# Side-chain edits in a minibinder against a Nitratiruptor DUF1425 protein

The surface covered by the binder is a stretch of β-strands and adjoining loops, where hydrophobic side chains lie among acidic and basic ones. It belongs to a DUF1425 domain-containing protein from an unclassified Nitratiruptor, and the sequence shown may be a single domain of that protein.

Target: MKRWLIALSVLFLLTGCAKSVSNETISNPDRNIVKNSYLEQKVEILDHHTRYTNGLLEAMVQLHNKTKDFQDLEYRFIWLDSDGFVAEKEPWQPLTLNGLETTQVNSIAHTPNATDFKFEIRQKQ

Starting binder, 67 residues: DPEIERRVDKIAKKLREEGDPDESLEIPVPRENADIVAELLRKRGLSPSYSESEDDEDYVFLEVRRQ

Modelled complex:
């Protein structure tokens, strides 16, 4: 009984060391959305999720234009393998969001090696 | 930093397994660690280069190949 209580305390202390997150960032897929301070003022990511479609990873990202102005953007999906290496980089694709528009974009990896993704968005060049 | 060293070892191992010396790997690395990871890769005789998404504040992509 004493060892059980001590084990619970040690578990909480280990979870309190979340500062090791920087190491998880090197190989960690939990950062699916590439941050952009300029665009975060104008466009927000409302949701993202994945599913498997015919053995291939599909990712879906929901975007919202926070402004009343058009936003001419480009986006792409970058597919990662289980070791965190880039398995596939999709080309940039155009996306125009009307004022206050909410929309969803999605893509399916072309390789079964993909187990995670990153999503990038930028102002159209 | 032993965890960064472990990650660099994994990159080097995977490059050795490719078999084609002209092949490269690309991996996202936190921006704060990119310079040290690149330096450690160079010390091992590898050729890292930055391939960066525009305006990304959190990480960079390193492209790594054999010299």
């Amino acid at each position: 009984m004493k060892r059980w209580l001590i084990a619970l305390s040690v578990l909480f202390l280990l979870t309190g060391c979340a500062k090791s997150v920087s190491n998880e960032t090197i190989s960690n897929p939990d950062r699916n959305i590439v941050k952009n301070s300029y665009l975060e003022q104008k466009v927000e990511i409302l949701d993202h999720h994945t599913r498997y479609t015919n053995g291939l990873l599909e990712a879906m990202v929901q975007l919202h234009n926070k402004t009343k102005d058009f936003q001419d953007l480009e986006y792409r999906f970058i597919w990662l393998d289980s070791d965190g290496f880039v398995a596939e980089k999709e080309p940039w694709q155009p996306l125009t969001l009307n004022g206050l528009e909410t929309t969803q974009v999605n893509s399916i990896a072309h390789t079964p090696n993909a187990t995670d993704f990153k999503f990038e968005i930028r102002q159209k060049q | 930093d032993p965890e960064i060293e472990r990650r660099v070892d994994k990159i080097a191992k995977k490059l050795r397994e490719e078999g084609d010396p002209d092949e490269s790997l690309e991996i996202p690395v936190p921006r704060e660690n990119a310079d040290i990871v690149a330096e450690l890769l160079r010390k091992r005789g590898l050729s890292p280069s930055y391939s960066e998404s525009e305006d990304d504040e959190d990480y960079v992509f390193l492209e790594v190949r054999r010299q």

All structures and binding changes here are computational predictions, and none has been confirmed by measurement. Each variant carries edits to the binder and is compared with its parent, the best design up to that point.

## Helix 1, strand 1 and the loop before strand 3

In a word, the prediction for K14W is worse. The parent's K14, in helix 1, forms a salt bridge with target D81 and rests against target F85. Tryptophan has no charge to offer the aspartate, which may explain the loss, although the variant has no reliable pose in which to check this.

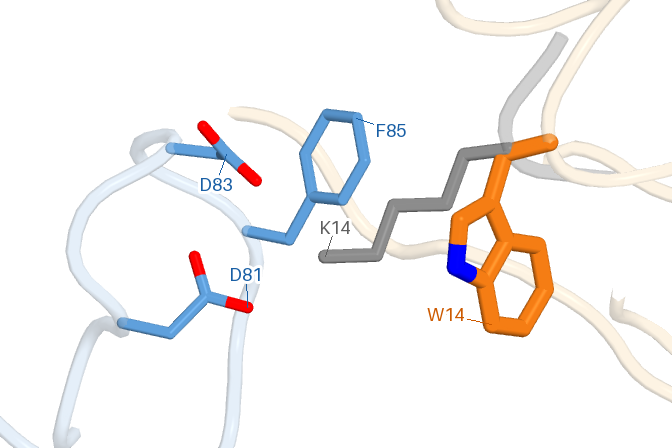
K14W laid onto the parent's pose near target D81, D83 and F85, with the old side chain gray, the new one orange and target residues blue. The close-ups each come from a single predicted structure, whose polar contacts are dashed; the text counts only contacts that most of the models share.

For E26Y with F61M, the computed effect on binding is unfavorable. Binder E26, in strand 1, hydrogen-bonds backbone to backbone with target V86, lies against it, and forms a salt bridge with target K89. Binder F61, in strand 3, covers target I78 and V86. The edits remove both a charge and a rigid ring, and either could matter. The variant cannot be placed with confidence.

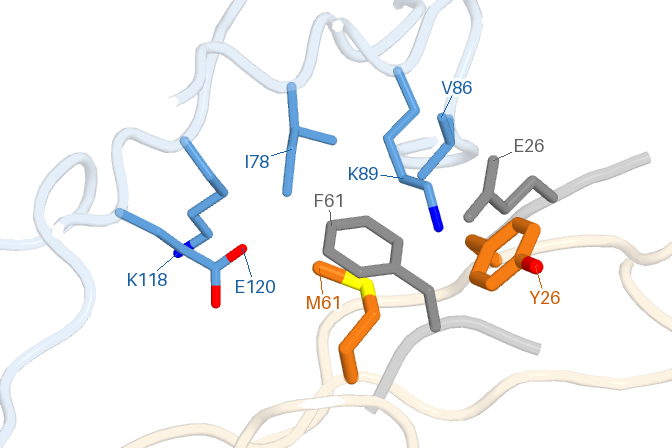
E26Y and F61M with target I78, V86, K89, K118 and E120.

D58A with Y59R is, by prediction, a probable impairment. In the parent, loop residue D58 touches target K35, and Y59 of strand 3 leans on target K118. Arginine would bring positive charge next to that lysine, but the new pose is uncertain and neither edit is tested alone.

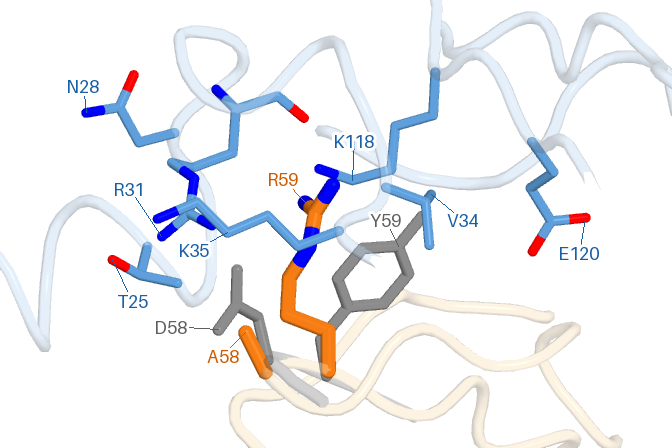
Y59R and D58A laid onto the parent's pose, with target V34, K35, K118 and E120.

E26Y alone appears detrimental to predicted binding, and its pose is likewise unresolved. The tyrosine is therefore enough to do harm without F61M. It could in principle keep the backbone hydrogen bond to target V86, but it cannot form the salt bridge with target K89.

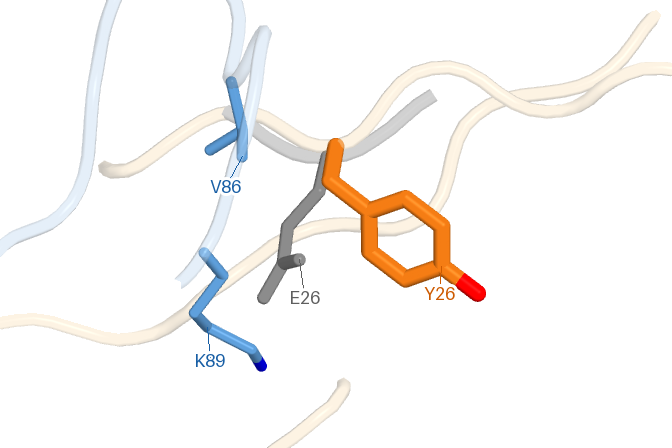
E26Y beside target V86 and K89.

Introduced together, E26W and S53Y are a predicted setback for binding. Binder S53 is a loop residue with no stable target contact, whereas E26W again removes the partner of target K89. No trustworthy pose emerges, and a contribution from S53Y cannot be excluded.

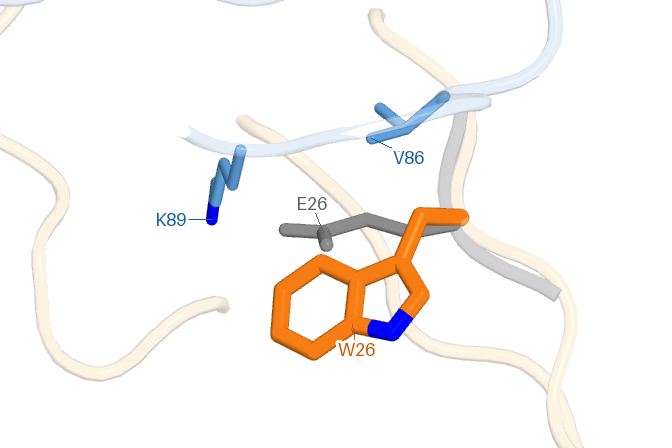
E26W laid onto the parent's pose beside target V86 and K89.

The binder bearing E26R is predicted to underperform the parent by a wide margin. Its placement is uncertain, but the edit would set a positive charge opposite target K89. The series suggests that position 26 needs its acid: uncharged aromatics lose the attraction, and arginine may add repulsion. The starting design remains the parent.

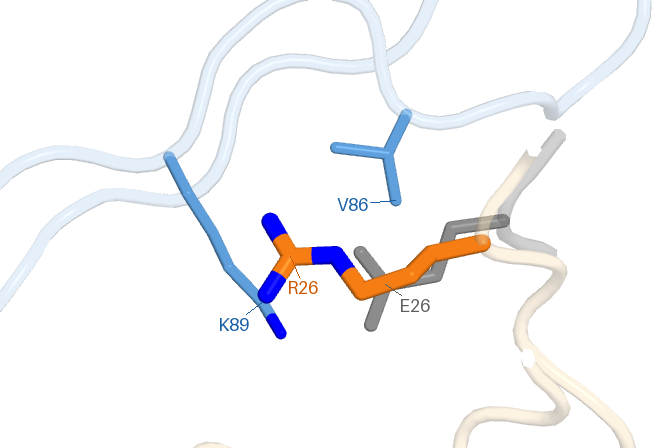
E26R laid onto the parent's pose beside target V86 and K89.

For K14R, the one-word prediction is better. Arginine keeps the lysine's contacts with target D81 and F85 and extends the salt bridging to target D83, while binder K10 also settles against F85. The broad guanidinium group plausibly spans the aspartates more readily than lysine does, and a need for positive charge also fits K14W. K14R is carried forward.

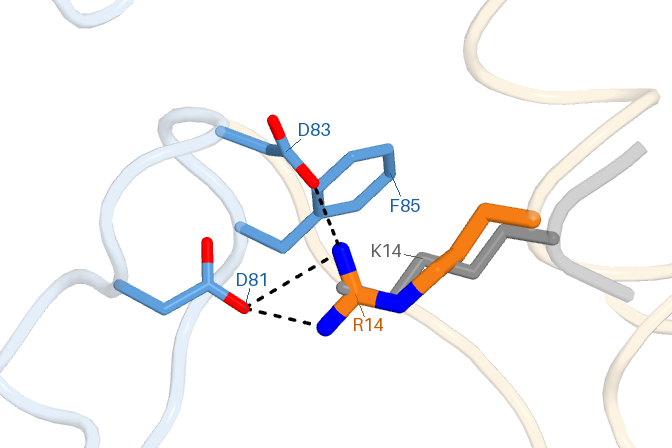
K14R with target D81, D83 and F85.

The modelled effect of P28V with D58N is strongly unfavorable. The parent's P28, in strand 1, sits against target L80 and K118, while its D58 only grazes target K35. The variant yields no dependable pose, so the contacts do not explain the size of the loss or show which edit causes it.

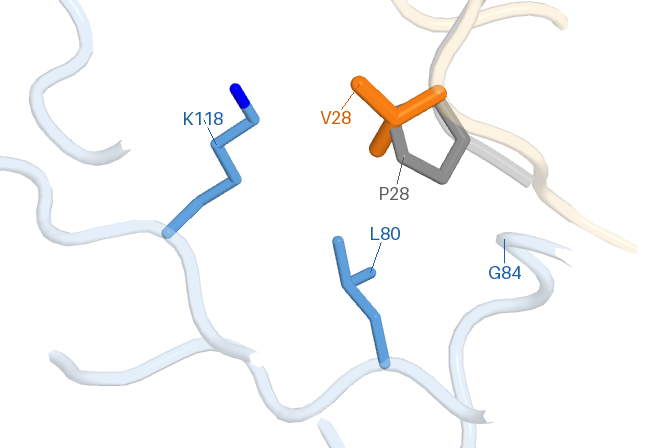
P28V with target L80, G84 and K118.

## The surface around target V34 and K118

E57L with Y59E is computed to be a probable improvement, and a large one. The parent's loop residue E57 hydrogen-bonds to the backbone of target K35 and S37 and touches N36, but lies near the like charge of target E40. Leucine instead nestles against target V34, N36 and E120. At binder position 59, a tyrosine that only brushes target K118 becomes a glutamate that forms a salt bridge with it and contacts V34.

The pose also shifts. Binder D56 and D58 gain backbone hydrogen bonds with target S37 and K35, respectively, although D58 now approaches target E40. Binder I27 leaves target G84, and D56 leaves V34. Hydrophobic packing, charge pairing and the reseated loop may all contribute, so neither edit can be credited alone. Both are carried forward.

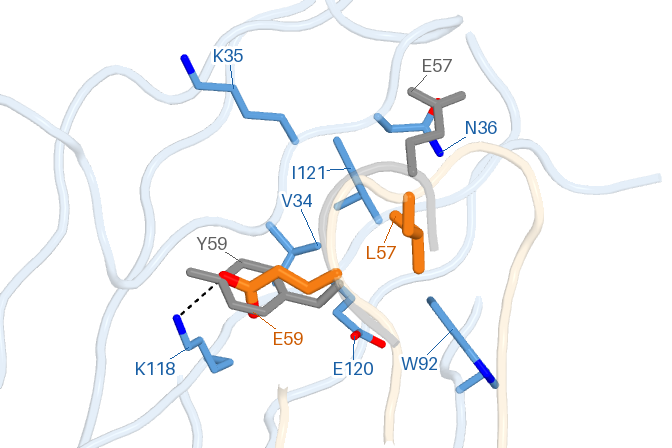
E57L and Y59E, with the old binder laid onto the new pose, among target V34, K35, N36, W92, K118 and E120.

I11V with P28L appears beneficial to binding in the prediction. In helix 1, the smaller valine keeps isoleucine's contact with target F85. Leucine at binder position 28 retains proline's contact with target K118 but not with L80. Binder D58 gains a further hydrogen bond to the backbone of target K35 and is no longer close to E40. The benefit may thus come from better seating of the loop, since the edited residues gain no partners. This variant becomes the parent.

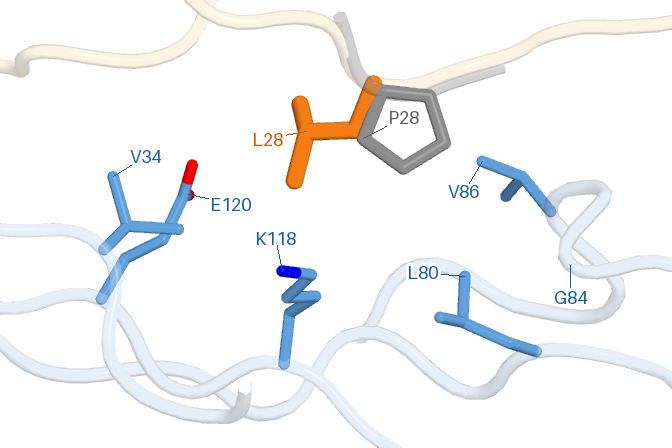
P28L with target V34, L80, V86 and K118.

## The loop along target K35 to Y38

In this binder, D56Y with D58N is a major predicted setback. The parent's D56 hydrogen-bonds with target S37 and lies against Y38, and its D58 hydrogen-bonds with the backbone of target K35. In the variant these bonds disappear, leaving binder Y56 against target N36 and binder N58 against target V34. Binder E54 also stops packing against target R122. The aspartates seem to hold the loop in register, although their separate roles are unresolved.

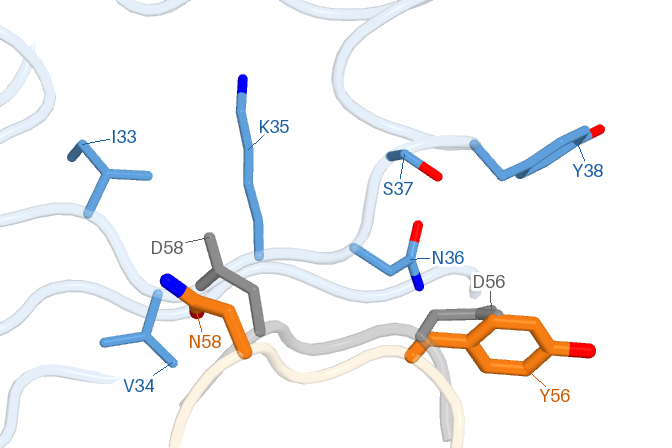
D56Y and D58N along target I33 to Y38.

The binder bearing I27H and D56L is predicted to fall far short of the parent. I27H places a polar ring in strand 1 where isoleucine meets target F85, and D56L replaces the residue that hydrogen-bonds with target S37. Either could be disruptive, and the pose is too uncertain to distinguish them.

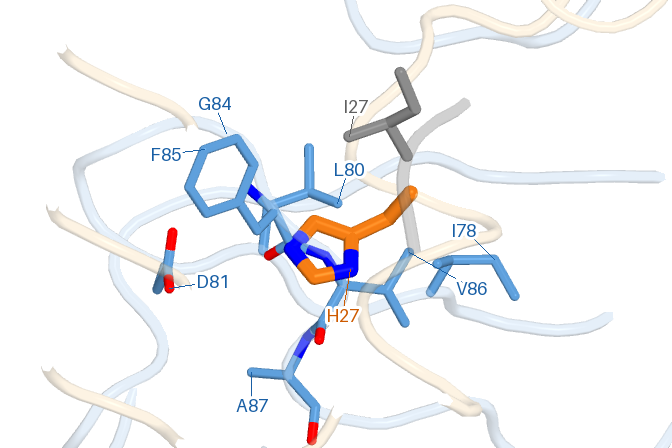
I27H laid onto the parent's pose near target I78, L80, G84, F85 and V86.

## The hydrophobic contacts and helix 2

V11Y with F61L is, in a word, predicted to be worse. Binder Y11 still contacts target F85, but binder K10 moves from F85 to target D83. Where F61 covers target I78, V86 and K89, leucine loses I78 and only skims R76, V86 and K89. The binder's loop also loses its Y38 contact and a hydrogen bond to K35 on the target. Leucine may be too small for this site, though crowding by Y11 could contribute.

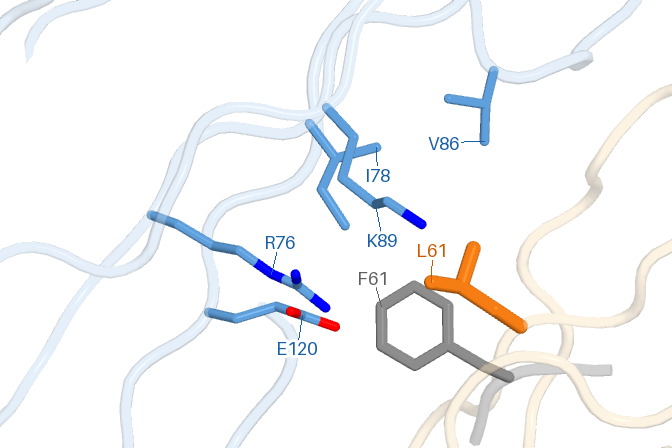
F61L with target R76, I78, V86 and K89.

For K10V with L57W, the predicted effect is unfavorable. Binder V10 keeps the lysine's contact with target F85 and adds D83. The parent's L57 now lies against target V34, N36 and W92, and tryptophan retains these while reaching E120. However, binder D56 exchanges its backbone-to-backbone bond with target S37 for other hydrogen bonds and leaves Y38, and binder E54 no longer packs against target R122. The larger ring may unseat the loop, but its effect is not separated from that of K10V.

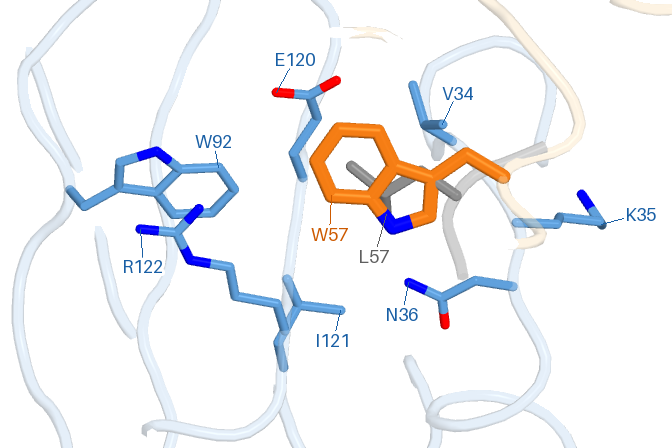
L57W among target V34, N36, W92, E120 and R122.

A38M is computed to be a probable wash. Neither alanine nor methionine at this helix 2 position makes a lasting target contact, which fits the neutral result, although binder E54 loses its packing against target R122. The edit is not retained.

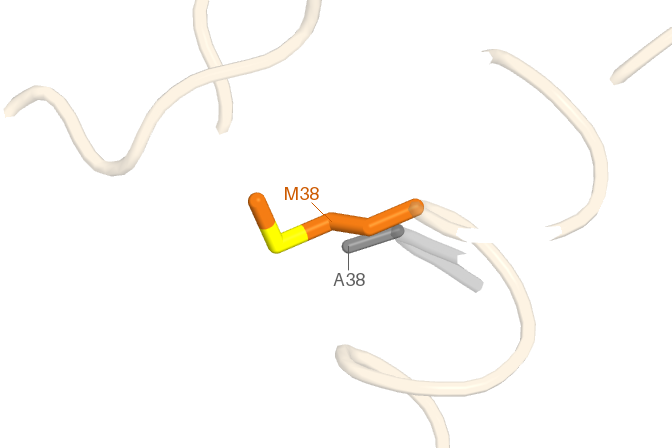
A38M, with no target residue close enough to be drawn.

L28V with N33E appears detrimental to modelled binding. Binder position 33, in helix 2, has no consistent target contact before or after. At position 28, leucine rests on target K118, whereas valine only brushes L80, V86 and K118. Binder E52 loses its packing against target K89, and binder D56 loses its backbone-to-backbone bond with target S37 and its contact with Y38. Valine may be a poor fit at 28, consistent with the P28V variant, but a second edit is present in both cases.

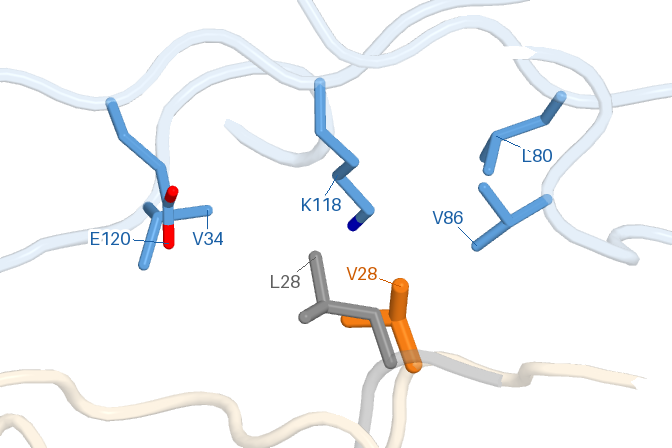
L28V with target V34, L80, V86 and K118.

## What the target asks of a binder

The best design carries I11V, K14R, P28L, E57L and Y59E. It is predicted to bind far better than the starting design, with a confidently modelled interface.

Best design: DPEIERRVDKVAKRLREEGDPDESLEILVPRENADIVAELLRKRGLSPSYSESEDDLDEVFLEVRRQ

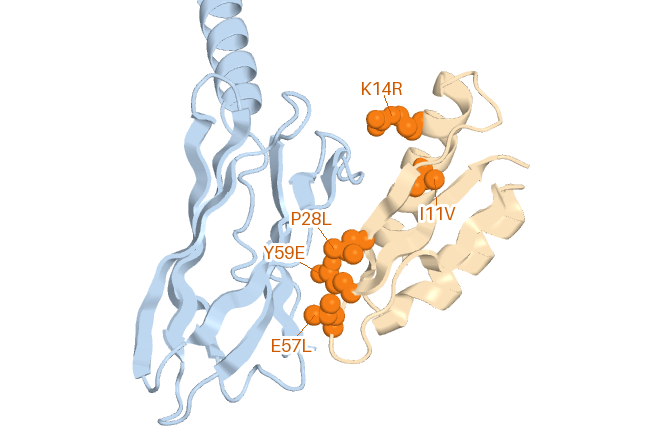
The whole complex, with the target pale blue, the binder pale orange and side chains that differ from the start as orange spheres.

The predictions favor a binder that surrounds target F85 with K10, V11, L25 and I27, and presents arginine at position 14 to target D81 and D83. Binder E26 pairs with the backbone of target V86, and its acid appears to be needed opposite target K89. Further acids meet the target's basic residues: binder E52 faces R76 and K89, E54 faces R122, and E59 faces K118, although none of these is tested in isolation.

On evidence from paired edits, the predictions also favor leucine at binder position 28 against target K118, leucine at 57 against target V34, N36 and W92, and phenylalanine at 61 over target I78 and V86. Aspartates at binder positions 56 and 58 accompany the loop's backbone bonding to target S37 and K35. The edits most clearly disfavored are tryptophan at 14 and an aromatic or basic residue at 26. Bulkier residues in the loop and smaller ones at 28 or 61 also warrant caution, since variants carrying them tend to lose the predicted contacts along target K35 to Y38.